Antibody mutations at a helical site on an EthD domain-containing protein

A helical glutamate stands out in this site on a bacterial EthD domain-containing protein, because the starting antibody Fv meets it with both an arginine and a glutamate of its own. All structures and binding effects described here are computed, and none has been measured.

Target sequence: MNLIVLYPQPENVEKFESDYSTHKKLLHDKMNIPMDQKPYTITKFLSGPNGKPQYFQMFTMPFNSAEELEKALSSPAMQEVAADANRISSGGAPTILIGKSS

Starting Fv: VH: QVQLVQSGAEVKKPGASVKLSCKASGYTISYYIMNWVRQAPGQGLEWIGRIWQGADYTSYAQKFQGRATLTADESTSTAYMELSSLRSEDTAVYFCARSTWDGIFEFMGYWGQGTLVTVSS VL: DIQMTQSPSSLSASVGDRVTITCRASQSIGKSVNWYQQKPGKAPKLLIYAASTLQSGVPSRFSGSGSGTDFTLTISSLQPEDFATYYCQQGGFGPPTFGQGTKVEIK

Predicted structure:
């Protein structure tokens, strides 16, 4: 099970990158992730067949089960992380997706 | 528009089983969590369990673990709740309720009309 | 499991009154509280989610507040159609749990 967060194009890329660096520290702190571990991936979108992409960045965090994902997603810790994701996303609210890899 | 239509009232004897249905329309049943909630006469709401068919996930309140079984059939867009070893205390109205998300917040946004199950000798 | 303690269990009020219902979680749940209204013989209806977000189509006289362990549902000016039972429900940890309900009756 994957938690996916899509960030729209920010108003200022340099500011978003700085804010996102701080946001990742908050994620590690609130979710008890050691700073030397990265149990998620970050994809930055490039121009492609459709030109400039609608989204700037994708965050992907896999979970071992739907139970673990829902437990994490509903937690007060994740509420703080989600609030900070909204705060830093100057281009609009991030899109939050839940997916199953095949 | 999302609609949940539940099966009709049931009368059962102690020790029997009942299988209730909740037919969903207006969405793909496997993509969303379906909750089951009951209400005994004059009492409050009691959560029984939930099924997320697309995630192969079921969860039950401890009180119902081993007695309740939640299933779903995507081809008929129908969720089912089976309760075994019925007792008079199981007399209640049983609701299906679909979860909805806004950001990370989950709530039961759509409810079926309820099914009365009466357990009496 | 998280216990939700709802207060009062019942109240009597007149049309136009301000009504306040409280709900306390046994541990912090952030803002993961939902409020439902139920009329006799009907399914519950969602009023408020995420502690304070009003569901579409719900009158603005309903409001919610709180974070952590203490939550409040307020009806600013009670109307005849508001006589019902109200439930809080936590969504912050594990199995959803409901408060025991508050019956709002005409005096």
């Amino acid at each position: 099970m994957n938690l996916i967060v899509l960030y729209p194009q920010p108003e200022n890329v340099e500011k978003f990158e700085s804010d996102y660096s701080t946001h990742k520290k908050l994620l590690h702190d609130k979710m008890n992730i050691p700073m030397d571990q990265k149990p998620y991936t970050i994809t930055k979108f490039l121009s492609g067949p459709n030109g400039k992409p609608q989204y700037f960045q994708m965050f992907t965090m896999p979970f071992n089960s739907a139970e673990e994902l829902e437990k994490a997603l509903s937690s007060p810790a994740m509420q703080e992380v989600a609030a900070d994701a909204n705060r830093i996303s100057s281009g609009g609210a991030p899109t939050i997706l839940i997916g199953k890899s095949s | 528009q999302v609609q949940l239509v539940q099966s009709g009232a049931e009368v059962k004897k102690p020790g029997a089983s009942v299988k209730l249905s909740c037919k969903a329309s207006g969405y793909t049943i496997s993509y969303y969590i379906m909750n089951w909630v009951r209400q005994a006469p004059g009492q409050g709401l009691e959560w029984i369990g939930r099924i997320w068919q697309g995630a192969d996930y079921t969860s039950y309140a401890q009180k119902f673990q081993g007695r309740a079984t939640l299933t779903a059939d995507e081809s008929t867009s129908t969720a089912y709740m089976e309760l075994s070893s019925l007792r008079s205390e199981d007399t209640a109205v049983y609701f299906c309720a679909r979860s909805t998300w806004d950001g990370i917040f989950e709530f039961m946004g759509y409810w079926g009309q309820g099914t009365l199950v009466t357990v009496s000798s | 499991d998280i216990q939700m303690t709802q207060s009062p269990s019942s109240l009597s009020a007149s049309v136009g009154d301000r009504v306040t219902i409280t709900c306390r979680a046994s541990q912090s749940i952030g803002k993961s509280v939902n409020w439902y209204q139920q009329k006799p013989g009907k399914a519950p209806k969602l009023l408020i989610y995420a502690a304070s977000t009003l569901q579409s189509g719900v009158p603005s006289r309903f409001s919610g507040s709180g974070s952590g362990t203490d939550f409040t549902l307020t009806i600013s000016s009670l109307q005849p159609e508001d006589f019902a039972t109200y439930y809080c429900q936590q969504g912050g940890f594990g199995p959803p749990t409901f408060g025991q309900g508050t019956k709002v009756e005409i005096k």

HC and LC mark the antibody's heavy and light chains, each numbered sequentially, and residues without a chain label belong to the target. The helical glutamate, E70, forms a salt bridge with HC R50 and lies near HC E106. CDR-H2 also covers M1, A66, E67, I98 and K100, while CDR-H3 rests against L73, Q79 and A82. The light chain meets S74, P76 and Q79. Each design is compared with the parent sequence, meaning the best one so far.

The first design is HC Y57V/LC G92A. The tyrosine lies against A66 and E67, and the glycine backbone hydrogen bonds to S74. The pair is predicted to be very harmful, and the model finds no reliable binding arrangement. Lost aromatic surface or crowding near S74 could each be responsible.

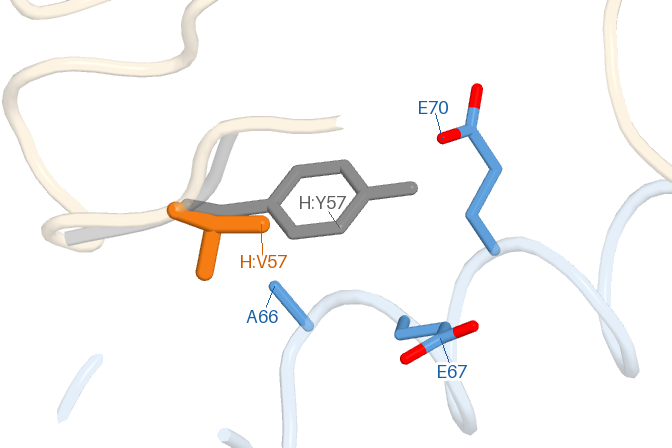
HC Y57V is overlaid on the parent pose, with the old side chain gray, the new one orange, and target residues A66, E67 and E70 blue. These views use one predicted model apiece and draw its polar contacts as dashes; some don't hold up in repeat predictions, and the text doesn't count them.

LC I29L/LC S32E changes CDR-L1, where the isoleucine backbone and the serine both hydrogen bond to Q79. This design comes out far behind in the prediction, with no dependable pose. A longer, charged side chain may fit poorly in the serine's place, though the mutations are not separated.

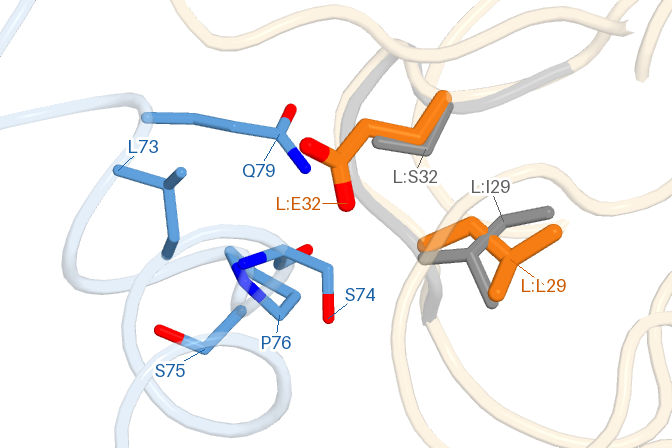
LC I29L/LC S32E is overlaid on the parent pose beside L73, S74, S75, P76 and Q79.

LC S32L alters only the serine that bonds to Q79. It is greatly inferior by the score, and the antibody's placement becomes uncertain. Leucine adds bulk and has no side-chain hydrogen bonding group, which suggests that this spot suits something compact and polar.

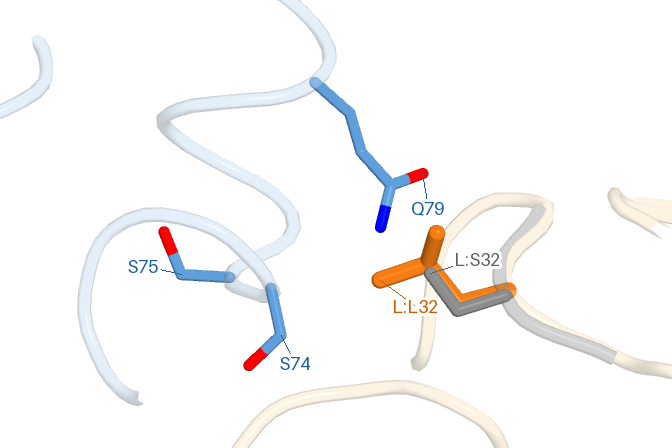
LC S32L is overlaid on the parent pose near S74, S75 and Q79.

LC G92Y puts a ring on the CDR-L3 glycine whose backbone bonds to S74. The mutation is predicted to be strongly harmful and leaves no trustworthy contacts to inspect. Both designs that replace this glycine fare badly, so the loop may need its small size or backbone freedom.

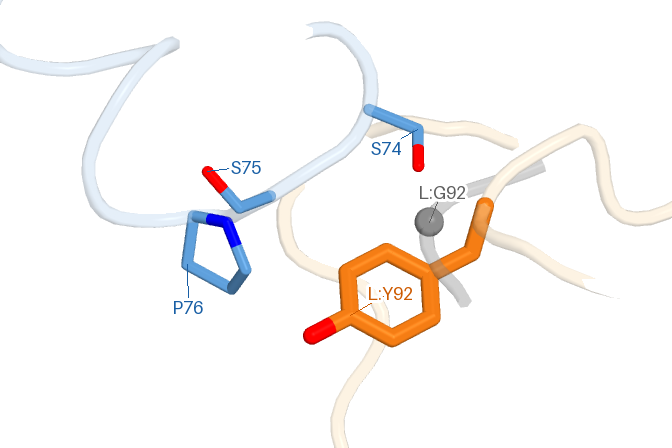
LC G92Y is shown with S74, S75 and P76.

In HC A55L/LC G91E, the original alanine sits against M1 and the glycine grazes S74. The design falls far behind in the prediction, without a settled pose. Leucine might crowd M1, or glutamate might bring unwelcome charge toward E70.

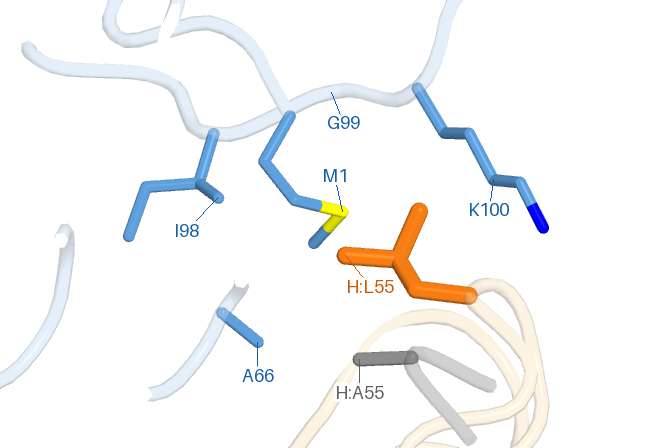
HC A55L is shown with M1, A66, I98, G99 and K100.

LC F93G removes the CDR-L3 ring that rests on P76. It is predicted to be helpful and becomes part of the parent sequence. The new glycine only brushes S74, so contacts do not explain the gain. A smaller, more flexible residue may let the surrounding loops settle better.

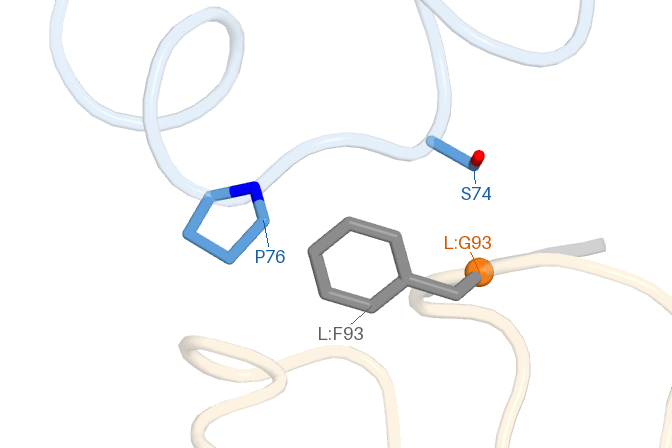
LC F93G is shown with S74 and P76.

HC T58I changes a CDR-H2 threonine that has no lasting contact with the target. The design is about level by the score and is not carried forward. Isoleucine also stays clear of the target, which probably explains the indifference.

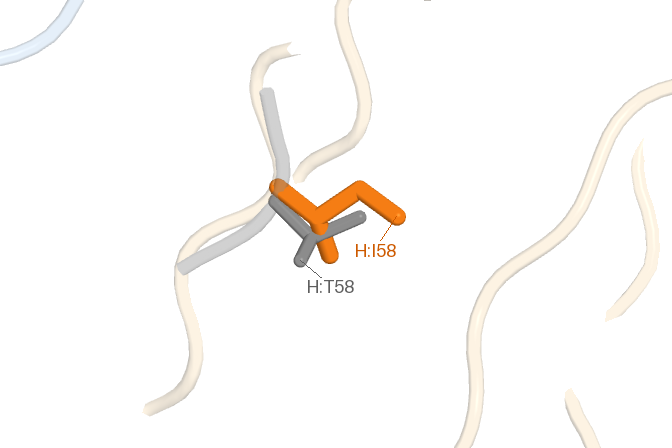
HC T58I is shown with no target residue close enough to draw.

HC W52Y/LC I29F replaces the tryptophan spanning M1, A66 and I98, along with the isoleucine whose backbone bonds to Q79. By the score it is far inferior, and no convincing complex emerges. Tyrosine may cover the hydrophobic patch less fully, although the new light-chain ring could also contribute.

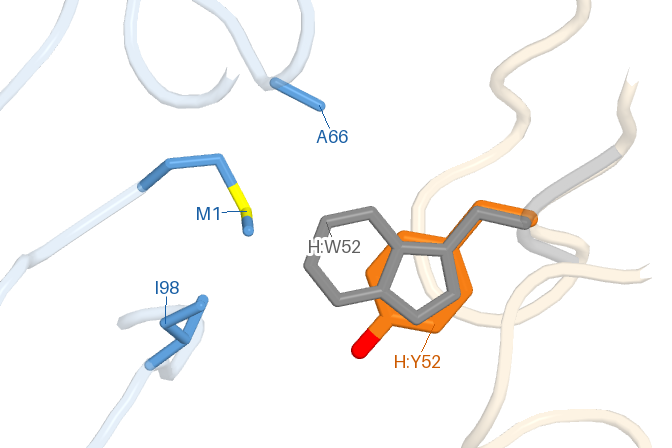
HC W52Y is overlaid on the parent pose against M1, A66 and I98.

LC G91D places an acid at the glycine that lightly touches S74. It comes out behind in the prediction. The aspartate lies near E70, making charge repulsion a likely cause, consistent with the earlier design carrying glutamate here.

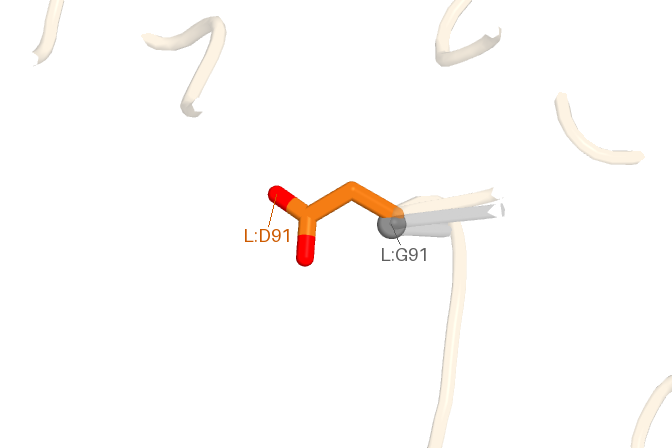
LC G91D is shown with no target residue in drawing range.

HC G54S modifies the CDR-H2 glycine whose backbone hydrogen bonds to K100. The mutation is predicted to be harmless but brings no clear gain, and the parent sequence stays. Serine keeps the same bond, so there appears to be room for a small side chain.

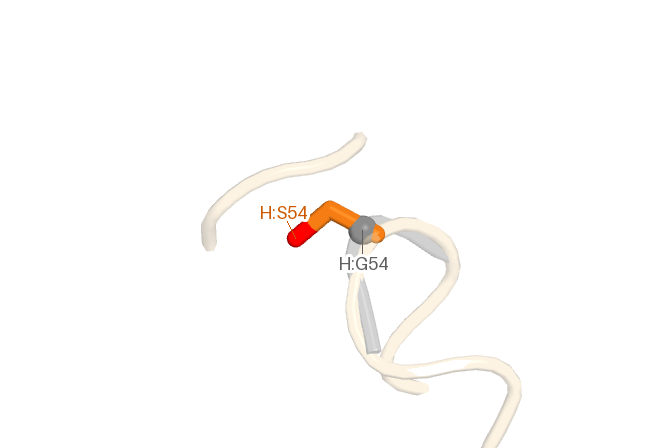
HC G54S is shown without any target residue.

HC E106K/LC S32N changes the CDR-H3 glutamate near E70 and the serine bonded to Q79. The design comes out about even in the prediction and is not kept. Lysine forms a salt bridge with E70, while asparagine bonds to the backbone of S74 in place of Q79. A gain from charge pairing may offset the lost Q79 bond, or both changes may matter little.

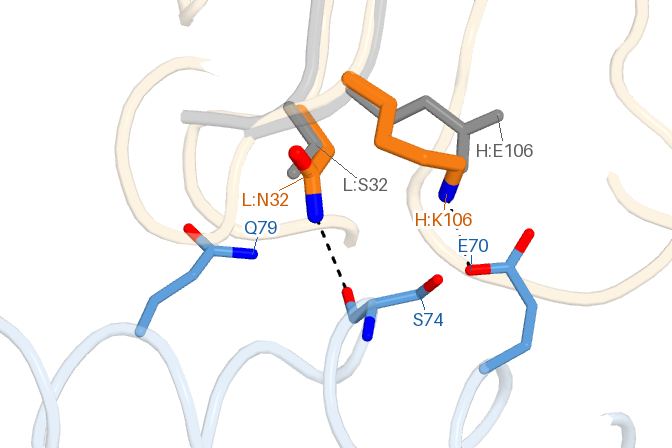
HC E106K/LC S32N is shown with E70, S74 and Q79.

LC I29Y enlarges the CDR-L1 residue that reaches Q79 through its backbone. It is inferior by the score. That bond survives, so the contacts leave the loss unexplained. Isoleucine may help shape the loop, which would fit the poor results of the designs containing leucine or phenylalanine here.

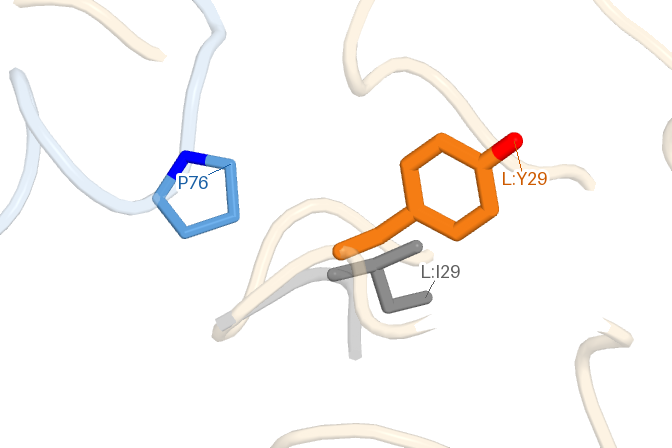
LC I29Y is shown near P76.

HC T58I/HC S99D changes positions in CDR-H2 and CDR-H3, neither in regular contact with the target. The combination is predicted to be severely harmful, and the Fv cannot be placed with confidence. Since HC T58I alone is neutral, suspicion falls on the aspartate, whose charge may disturb the base of CDR-H3.

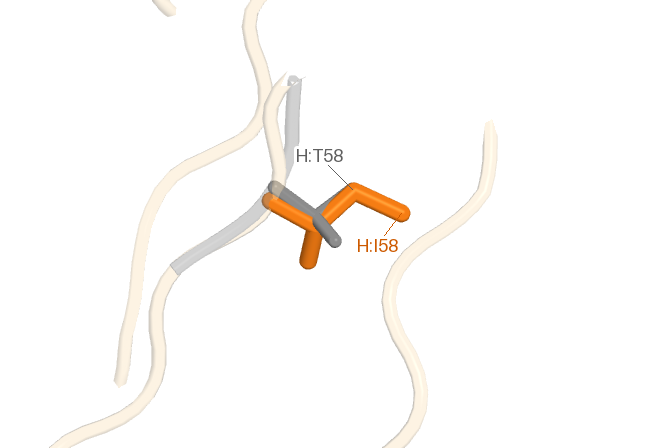
HC T58I is shown with no target residue nearby.

LC P96S replaces a CDR-L3 proline that makes no sustained target contact. The prediction is essentially unchanged, and the mutation is not retained. Serine does not engage the target either, but the backbone of LC G93 gains a hydrogen bond to S74. The loop may shift a little without net benefit.

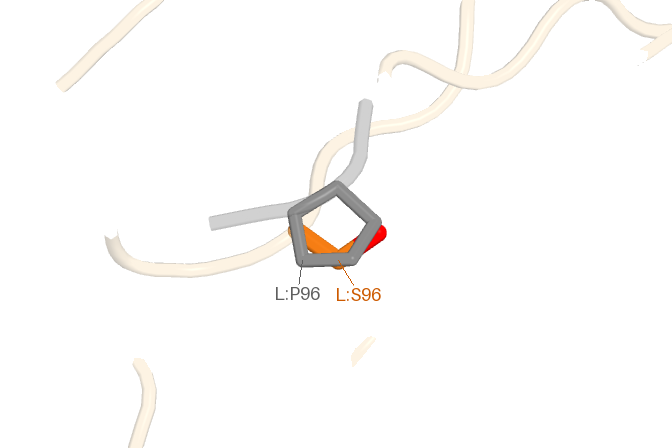
LC P96S is shown with no target residue close enough to draw.

HC Y57L exchanges the ring lying on A66 and E67 for a branched aliphatic group. The design comes out behind in the prediction. Leucine touches the same residues, so the difference may lie in tyrosine's flat surface or polar tip, both also missing from the earlier valine design.

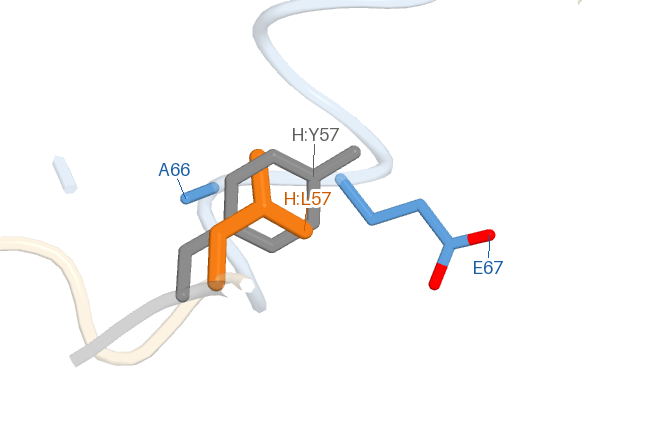
HC Y57L is shown against A66 and E67.

HC F105Y adds a hydroxyl to the CDR-H3 ring that leans on Q79. It is predicted to be harmful. Tyrosine still contacts Q79, leaving no obvious cause, though partly burying a hydroxyl without a partner could be costly.

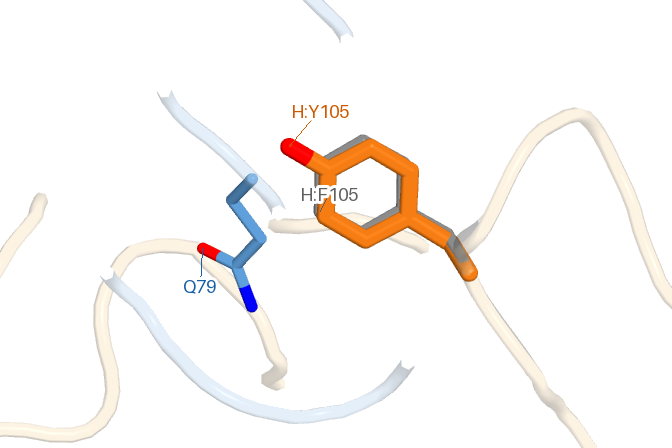
HC F105Y is shown beside Q79.

HC G54A/HC E106K changes the glycine whose backbone bonds to K100 and the glutamate near E70. This design is superior by the score, and both mutations join the parent sequence. Alanine keeps the K100 bond, and lysine forms a salt bridge with E70. Turning repulsion into attraction is a plausible reason, but alanine may also steady CDR-H2. Neither mutation is tested alone, and the other design with this lysine is neutral, so the credit belongs to the pair.

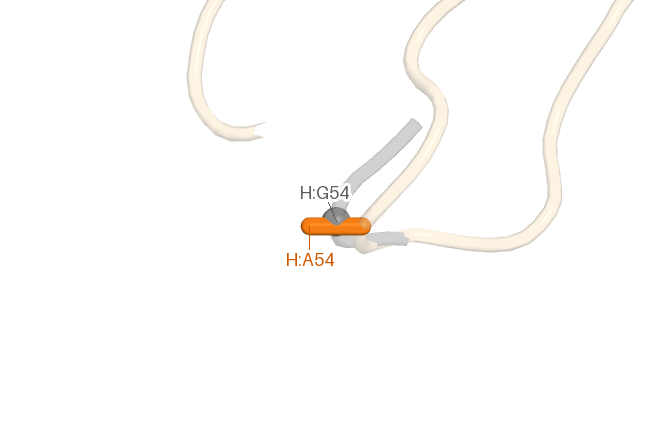
HC G54A is shown with no target residue in drawing range.

The best design overall carries HC G54A/HC E106K/LC F93G. It comes out far ahead of the starting Fv in the prediction, and its interface is modelled with moderate confidence.

Final Fv: VH: QVQLVQSGAEVKKPGASVKLSCKASGYTISYYIMNWVRQAPGQGLEWIGRIWQAADYTSYAQKFQGRATLTADESTSTAYMELSSLRSEDTAVYFCARSTWDGIFKFMGYWGQGTLVTVSS VL: DIQMTQSPSSLSASVGDRVTITCRASQSIGKSVNWYQQKPGKAPKLLIYAASTLQSGVPSRFSGSGSGTDFTLTISSLQPEDFATYYCQQGGGGPPTFGQGTKVEIK

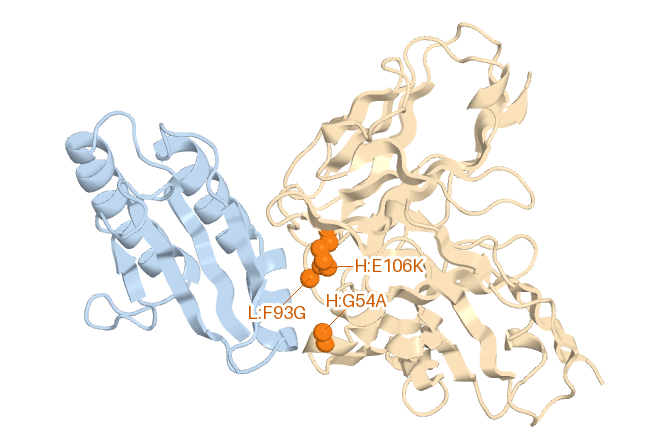
The final complex is shown with the target pale blue, the antibody pale orange, and side chains that differ from the start as orange spheres.

The predictions favor a binder that complements this target's charges, with HC R50 and HC K106 facing E70 and HC D56 facing K100. They favor aromatic cover from HC W52 over M1, A66 and I98, from HC Y57 over A66 and E67, and from HC F105 against Q79. HC A55 on M1, HC W101 on L73 and I98, and HC I104 on Q79 and A82 complete the modelled packing, though none of these is tested alone. On the light chain, Q79 is held by LC S32 and the backbones of LC I29 and LC K31.

Small residues are favored elsewhere: glycine, alanine or serine at HC position 54, and glycine at LC positions 91 to 93. The predictions argue against acids at LC position 91 and probably HC position 99, leucine or glutamate in place of LC S32, aromatic replacements for LC I29, aliphatic replacements for HC Y57, and a hydroxyl on HC F105.